# A nanobody against the helix and strand edge of a bleomycin resistance protein

The surface this nanobody covers on the bleomycin resistance protein from Alphaproteobacteria has two parts. One is a short helix with acidic residues along it and in the loop before it. The other is a patch of strands leading to the end of the chain.

Target sequence: MLISTCGILPVRDLDVTAEFYTKLGFKETGRWTGSGYLIMVMDTVEVHFAHNPENDPATSQCAIYIRTDDVDTLSAHIETLGIPAEGFPRFKPAEDKSWEMRELHLLDPDGNLLRIGQFM

Starting nanobody: QVQLQESGGGLVQAGGSLRLSCAASGTIPNIRLEGWYRQAPGKQREWVAGILDDGRTAYADFVKGRFTISRDNAKNTVFLQMNSLKPEDTAVYYCNRHAKGYSYKEYPWGKGTQVTVSS

Here is the predicted structure of the unmutated complex.
């Protein structure tokens, strides 16, 4: 039986990443500065970050999908952070999708896409 | 079972104002978000505004500066003050409340209140 899966996302600066994800509600649970690795957790969701100083947000193809039981509360919280609709980072508030999901979309400072969705 | 009832809609000219109310028939424990949504004919229901349990407010970009959400805890009522109304604001407006856990469902959506903005 497989237990879980985690994203491992490339980032240029672990401190910038930790600050950004902390504002979202994640907590840092591990960091290995010599190896360039960071672990952030929110509720039961665990995401890993690998230092890559050559990362280019404009060409990133990295994405993770996160399930939530309350996308609207999270979307309202992220809206209060003042993240713009363009650039890196950027935020698109929760909206209904034709496949019976309600999703918000968030790009972090390194262009990694977080799709966060709730079944309808 | 708690019921939500929207009121305060109507017909108004562009540039006008309306104030919507959302009353609840009982208590919903552990509320995390109270929100306003709207649905125009042929469109998906979209989020308009929300107020979090700690009092922070959030607004969709298309209503920022024009709409204000507020809450009267004593009356168990949430309001949406809608100013500078545009024809594109024409929709049925719904409120909803989100509590901790699996509280989000379309199924407790009320009938909504119609807002019609004429040019």
């Amino acid at each position: 039986m497989l237990i879980s899966t985690c994203g491992i996302l490339p980032v240029r600066d672990l401190d910038v990443t930790a600050e950004f994800y902390t504002k979202l509600g994640f907590k840092e649970t591990g960091r290995w500065t010599g190896s360039g690795y960071l672990i952030m957790v929110m509720d039961t969701v665990e995401v890993h970050f690998a230092h890559n100083p050559e990362n280019d947000p404009a060409t990133s193809q990295c994405a993770i999908y996160i399930r939530t039981d309350d996308v609207d509360t999270l979307s309202a919280h992220i809206e209060t952070l003042g993240i713009p609709a363009e650039g890196f980072p950027r935020f698109k508030p929760a909206e209904d999708k034709s496949w019976e999901m309600r999703e918000l979309h968030l790009l972090d400072p390194d262009g990694n896409l977080l799709r966060i969705g709730q079944f309808m | 079972q708690v019921q939500l009832q929207e009121s305060g809609g109507g017909l108004v000219q562009a540039g006008g104002s309306l104030r919507l109310s959302c009353a609840a028939s009982g208590t919903i424990p552990n509320i995390r978000l109270e929100g306003w949504y709207r649905q125009a004919p042929g469109k998906q229901r979209e989020w308009v505004a929300g107020i979090l349990d700690d009092g922070r407010t959030a607004y969709a970009d298309f209503v920022k500066g024009r709409f204000t959400i507020s809450r009267d805890n004593a009356k168990n009522t949430v309001f949406l003050q809608m100013n500078s109304l545009k024809p594109e604001d024409t929709a049925v407006y719904y409120c909803n409340r989100h509590a901790k856990g699996y509280s989000y469902k379309e199924y407790p959506w009320g009938k909504g209140t119609q807002v019609t903005v004429s040019s």

Numbering runs sequentially along each chain, with no antibody scheme. All structures here are predicted, and effects on binding are computed from their interfaces rather than measured.

At the start, the binder's CDR1 and CDR2 loops and nearby framework cover the target helix from Asp72 to Thr80, while CDR3 reaches the target's Arg102. Each trial makes substitutions in the running best binder, and they carry forward only if the prediction improves.

## CDR1 at the helix, CDR3 at the strands

Q: In CDR1, Arg32 rests against the target's Thr73. What does p.Arg32Tyr do?

A: The variant is expected to be a weaker binder, so Arg32 stays. There is no reliable pose to inspect, but a neutral ring may suit this acidic neighbourhood less than a flexible, positive side chain.

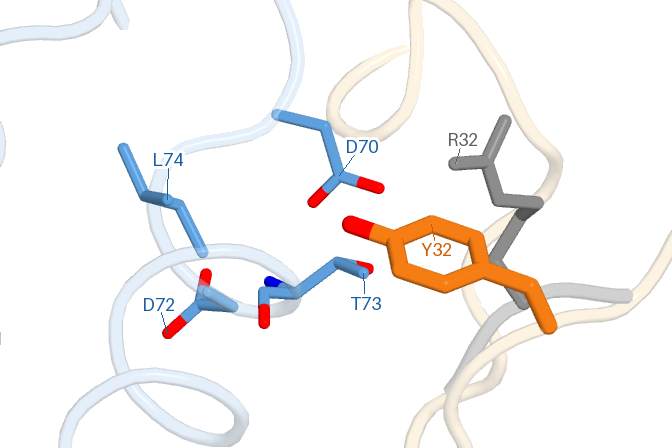
The p.Arg32Tyr substitution on the earlier pose, with the old side chain gray, the new one orange, and target Asp70, Asp72, Thr73 and Leu74 blue. The close-ups each come from a single predicted structure, whose polar contacts are dashed; only those that persist from model to model count as bonds in the text.

Q: In CDR3, Tyr102 grazes the target's Asp69, and Ser103 has no consistent partner. How do p.Tyr102Ile and p.Ser103Arg fare together?

A: A stronger binder is expected, and both enter the running best. Ile102 still only grazes Asp69 and Arg103 finds no lasting contact, so their own contacts leave the gain unexplained. Nearby, the binder's Lys105 now meets the target's Met120, which suggests that the loop settles differently.

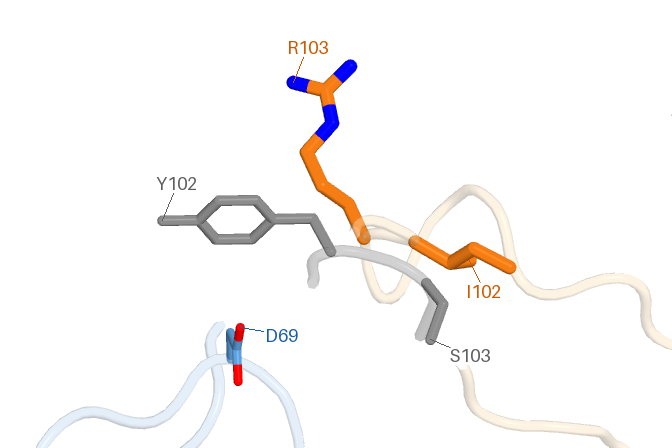
The p.Tyr102Ile and p.Ser103Arg substitutions with target Asp69.

Q: The binder's Arg32 now forms a salt bridge with target Asp69 besides touching Thr73, and its Tyr104 lies against target Arg102, Gln118 and Met120. What follows from p.Arg32Gln with p.Tyr104Arg?

A: This design is expected to be a much weaker binder, and it cannot be placed with confidence. Losing the salt bridge could be responsible, as could bringing a positive charge up to the target's Arg102.

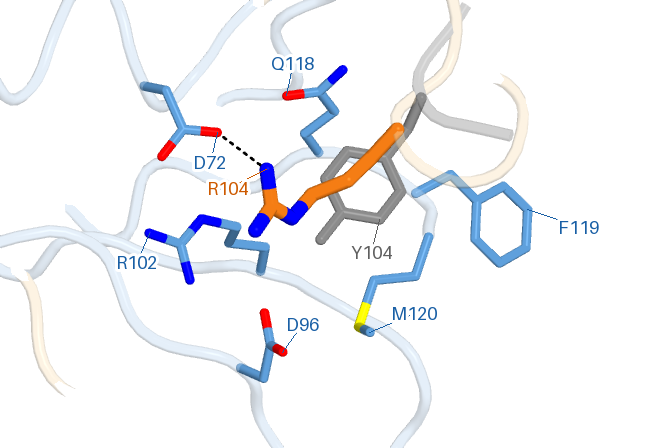
The p.Tyr104Arg substitution with target Arg102, Gln118 and Met120.

Q: What about p.Tyr104Pro alone, replacing the same ring against target Arg102, Gln118 and Met120?

A: The proline variant is expected to be a stronger binder and becomes the running best. Pro104 keeps all three partners. Elsewhere, binder Arg103 reaches target Met120, and binder Leu52 reaches target Thr73. The target's Asp72 gains a hydrogen bond from the binder's Tyr107 while losing contact with Tyr37 and His98. Proline restricts the backbone, so it may hold CDR3 in a shape that fits.

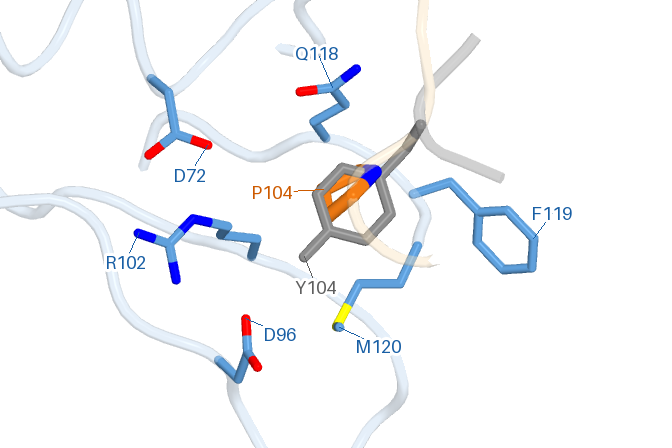
The p.Tyr104Pro substitution with target Asp72, Arg102, Gln118 and Met120.

## CDR3 at the target's chain end

Q: The binder's Arg103 now lies along target Phe119 and Met120. What is the effect of p.Arg103Val?

A: A much weaker binder is expected, with no dependable pose. Valine is hydrophobic, but probably too short to cover these residues as arginine's long side chain does.

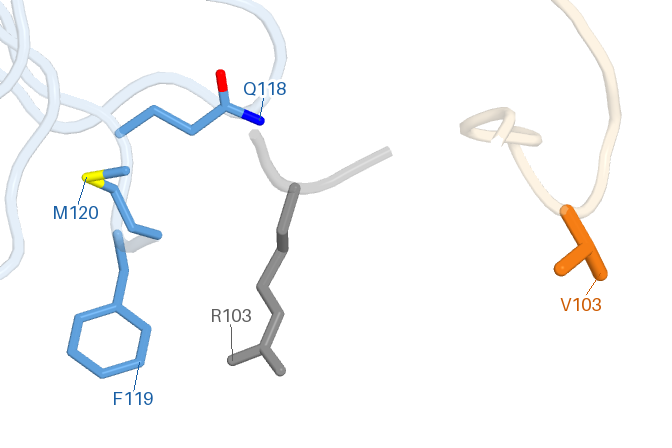
The p.Arg103Val substitution on the earlier pose, with target Gln118, Phe119 and Met120.

Q: Suppose p.Arg103Val comes with p.Pro104Ile, which also changes the binder's contact with target Arg102, Gln118 and Met120?

A: Again the result is expected to be a much weaker binder, and its placement is uncertain. Valine alone already does comparable harm, so this says little about isoleucine.

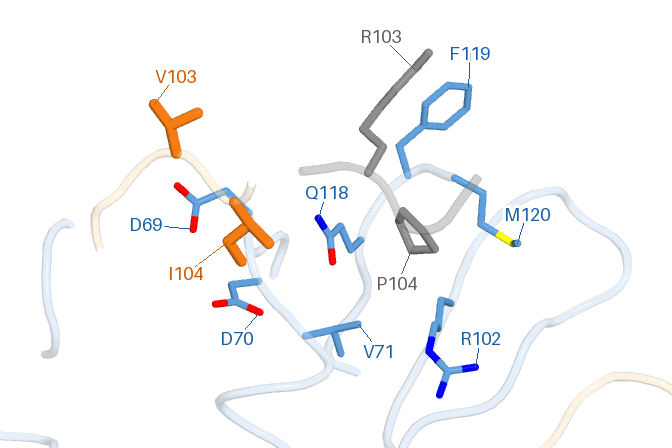
The p.Arg103Val and p.Pro104Ile substitutions on the earlier pose, with target Arg102, Gln118, Phe119 and Met120.

Q: Leu33 in CDR1 touches target Asp72, while Arg103 in CDR3 covers target Phe119 and Met120. What do p.Leu33Arg and p.Arg103Ile bring?

A: They are expected to make a much weaker binder. Arginine near an aspartate looks attractive, but no trustworthy complex emerges. It may crowd the helix, or isoleucine may share valine's lack of reach.

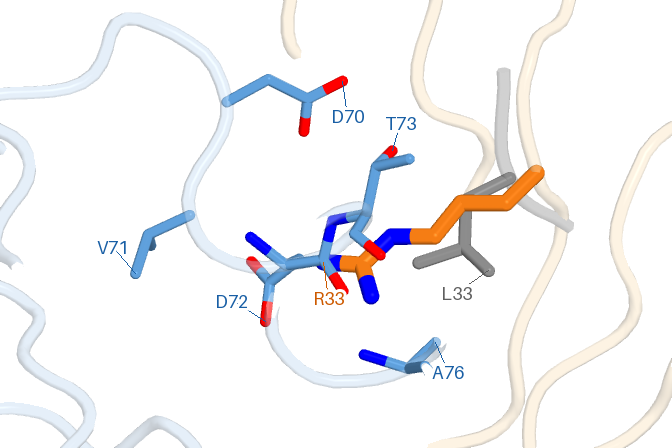
The p.Leu33Arg substitution on the earlier pose, with target Asp72, Thr73 and Ala76.

Q: The binder's Arg32 touches target Thr73, and its Lys105 forms a salt bridge with target Glu100 while leaning on Met120. How does p.Arg32Met with p.Lys105Gly turn out?

A: The expectation is a much weaker binder, without a settled pose. Two positive charges disappear opposite an acidic surface, and glycine may also loosen CDR3. The trial cannot separate these effects.

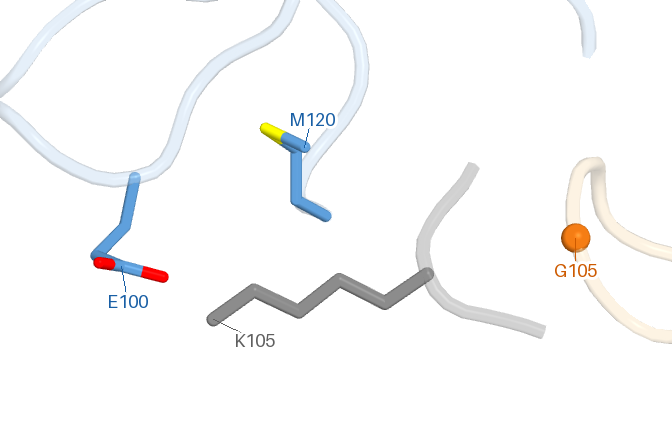
The p.Lys105Gly substitution on the earlier pose, with target Glu100 and Met120.

## The helix face and its flanks

Q: Arg56 in CDR2 hydrogen-bonds to target His77 and Thr80, and Tyr107 in CDR3 to target Asp72. What happens with p.Arg56Thr and p.Tyr107Leu?

A: This variant is expected to be a weaker binder. Thr56 touches Thr80 but makes neither hydrogen bond, and Leu107 has no steady partner. The binder's Tyr37 and His98 return to Asp72, while its Leu52 leaves target Thr73 and His98 loses a hydrogen bond to target Asp70. The recovered contacts apparently do not make up for those lost.

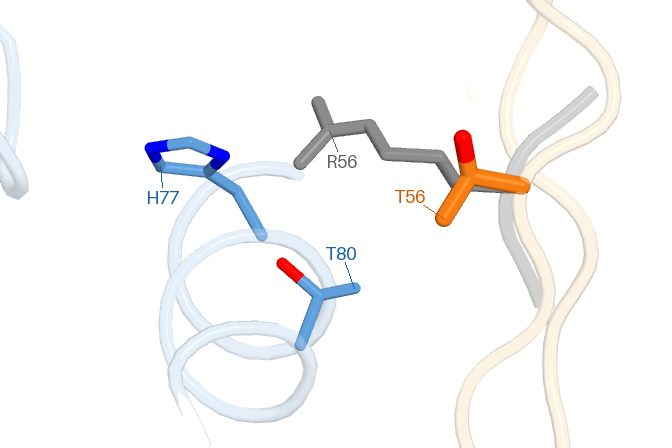
The p.Arg56Thr substitution with target His77 and Thr80.

Q: Leu52 in CDR2 sits on target Thr73, Ala76 and His77, sharing Thr73 with the binder's Arg32. Where do p.Arg32Lys and p.Leu52Gly lead?

A: A much weaker binder is expected, with no convincing placement. Lysine keeps the charge, so the missing leucine surface is a tempting explanation, though arginine's shape may matter too.

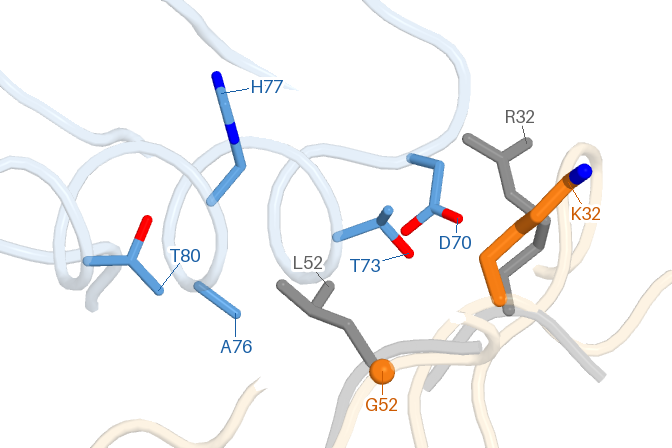
The p.Leu52Gly and p.Arg32Lys substitutions with target Asp70, Thr73, Ala76 and His77.

Q: Back in CDR3, Lys105 contacts target Glu100 and Met120. What does p.Lys105Ser do by itself?

A: It is expected to give a much weaker binder, and the pose is unresolved. The position seems to need length, positive charge or both, and serine offers neither.

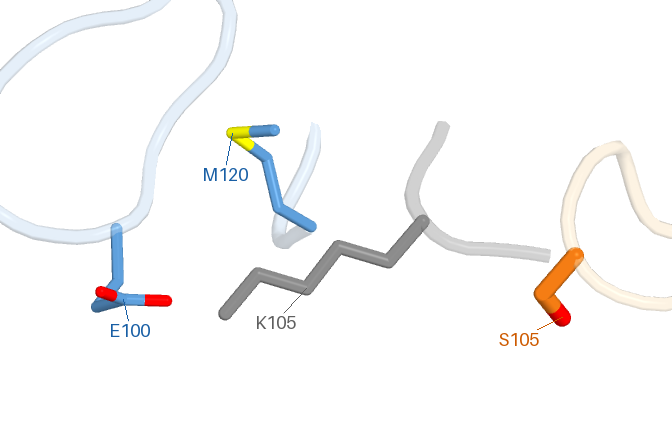
The p.Lys105Ser substitution on the earlier pose, with target Glu100 and Met120.

Q: The binder's Arg56 bonds to target His77 and Thr80, and its CDR3 residue Lys100 rests on target Asp69. What comes of p.Arg56Ser with p.Lys100Asn?

A: The design is expected to be a much weaker binder and has no reliable pose. Both replacements are shorter and neutral, which plausibly costs reach as well as attraction to the acidic surface.

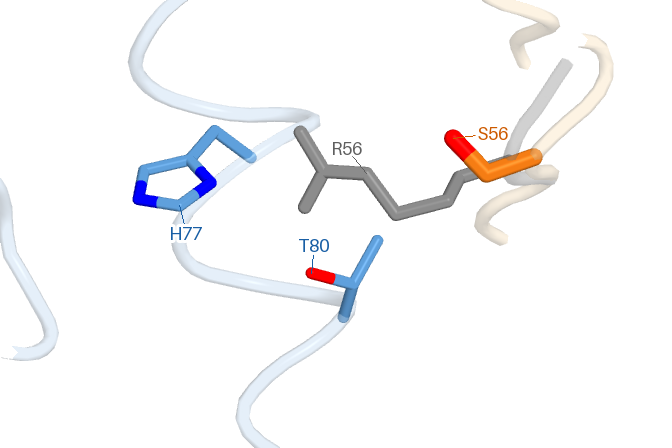
The p.Arg56Ser substitution on the earlier pose, with target His77 and Thr80.

Q: In CDR1, Arg32 and Leu33 touch target Thr73 and Asp72, respectively. How do p.Arg32Lys and p.Leu33Val compare?

A: Although both are conservative, a much weaker binder is expected, and no clear complex is predicted. Lysine lacks arginine's broad hydrogen-bonding tip, and valine is shorter than leucine. Either difference could matter.

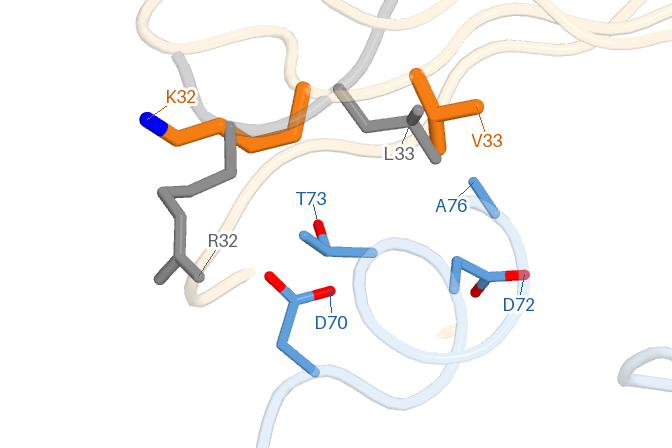
The p.Leu33Val and p.Arg32Lys substitutions with target Asp70, Asp72, Thr73 and Ala76.

## CDR3 and the acidic rim

Q: Tyr59 in CDR2 only brushes target Glu79, while Pro104 in CDR3 nestles against target Arg102, Gln118 and Met120. What results from p.Tyr59Asp and p.Pro104Asn?

A: Together they are expected to yield a much weaker binder, whose position on the target is uncertain. Aspartate may repel Glu79, and asparagine gives up proline's backbone restraint.

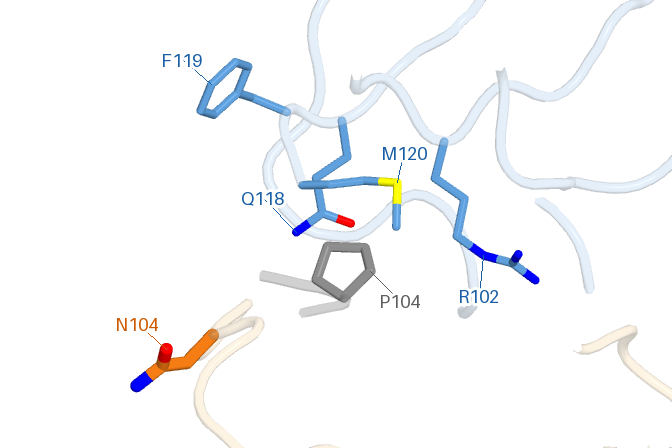
The p.Pro104Asn substitution on the earlier pose, with target Arg102, Gln118 and Met120.

Q: The binder's Lys100 touches target Asp69, and its Lys105 meets target Glu100 and Met120. What do p.Lys100Arg and p.Lys105Arg change?

A: This design is expected to be a stronger binder, and both substitutions carry forward. Arg100 adds a salt bridge to Asp69, while Arg105 keeps Met120 but loses the bridge to Glu100. The binder's His98 trades its hydrogen bond with target Asp70 for contact with Asp72, and its Leu52 leaves target Thr73. The new salt bridge may drive the gain, though neither substitution is tested alone.

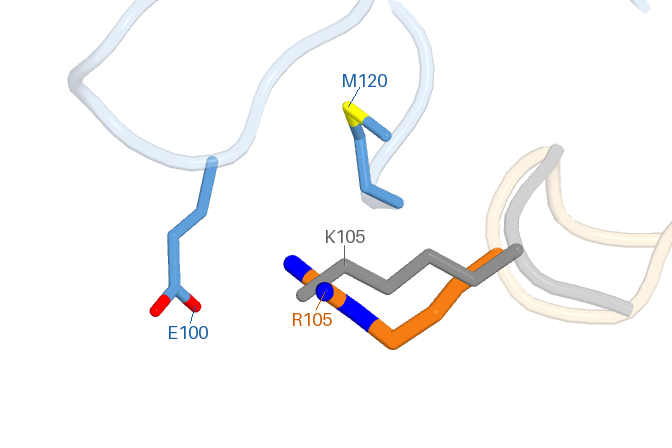
The p.Lys105Arg substitution with target Glu100 and Met120.

Q: In CDR3, His98 now lies against target Asp72, and Pro104 against target Arg102, Gln118 and Met120. What about p.His98Tyr with p.Pro104Glu?

A: A much weaker binder is expected, with no credible pose. Glutamate could in principle pair with the target's Arg102, but losing proline's rigidity or fitting a larger ring beside Asp72 may cost more.

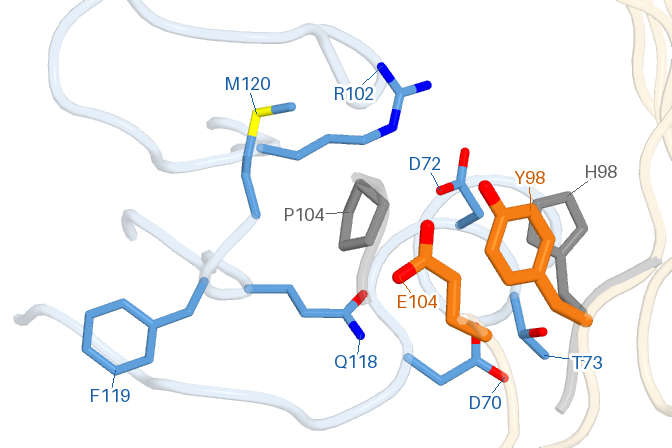
The p.Pro104Glu and p.His98Tyr substitutions on the earlier pose, with target Asp72, Arg102, Gln118 and Met120.

## The whole interface

The best design overall carries p.Lys100Arg, p.Tyr102Ile, p.Ser103Arg, p.Tyr104Pro and p.Lys105Arg, all in CDR3. It is expected to be a much stronger binder than the start, with moderate confidence in its predicted interface.

Final nanobody: QVQLQESGGGLVQAGGSLRLSCAASGTIPNIRLEGWYRQAPGKQREWVAGILDDGRTAYADFVKGRFTISRDNAKNTVFLQMNSLKPEDTAVYYCNRHARGIRPREYPWGKGTQVTVSS

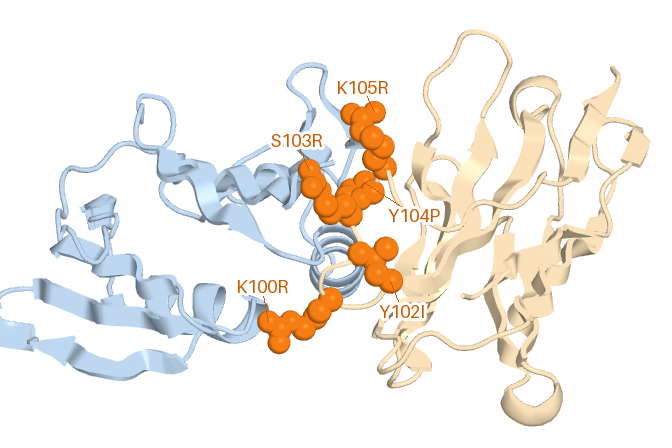
The final complex, with the target pale blue, the binder pale orange, and side chains that differ from the start as orange spheres.

Along the target helix, the predictions favor keeping the binder's original residues. Leu33 and Leu52 provide hydrophobic cover around target Ala76, Arg56 hydrogen-bonds to target His77 and Thr80, and Tyr37 and Tyr107 bond to target Asp72. The binder's Arg32 and Lys64 pair with target Asp70 and Glu79. Of these binder positions, only 32 is tested alone.

In CDR3, the predictions favor long, positive side chains around a proline. Arg100 pairs with target Asp69, Arg103 and Arg105 lie against target Met120, and Pro104 meets target Arg102, Gln118 and Met120. Backbone hydrogen bonds from the binder's Gly101 and Ile102 to target Asp69 and Gln118 complete the fit.

The clearest things to avoid in the binder are tyrosine at 32 and short, neutral side chains at 103 or 105. Paired substitutions also argue, less directly, against replacing Pro104 or trimming the residues that cover the helix.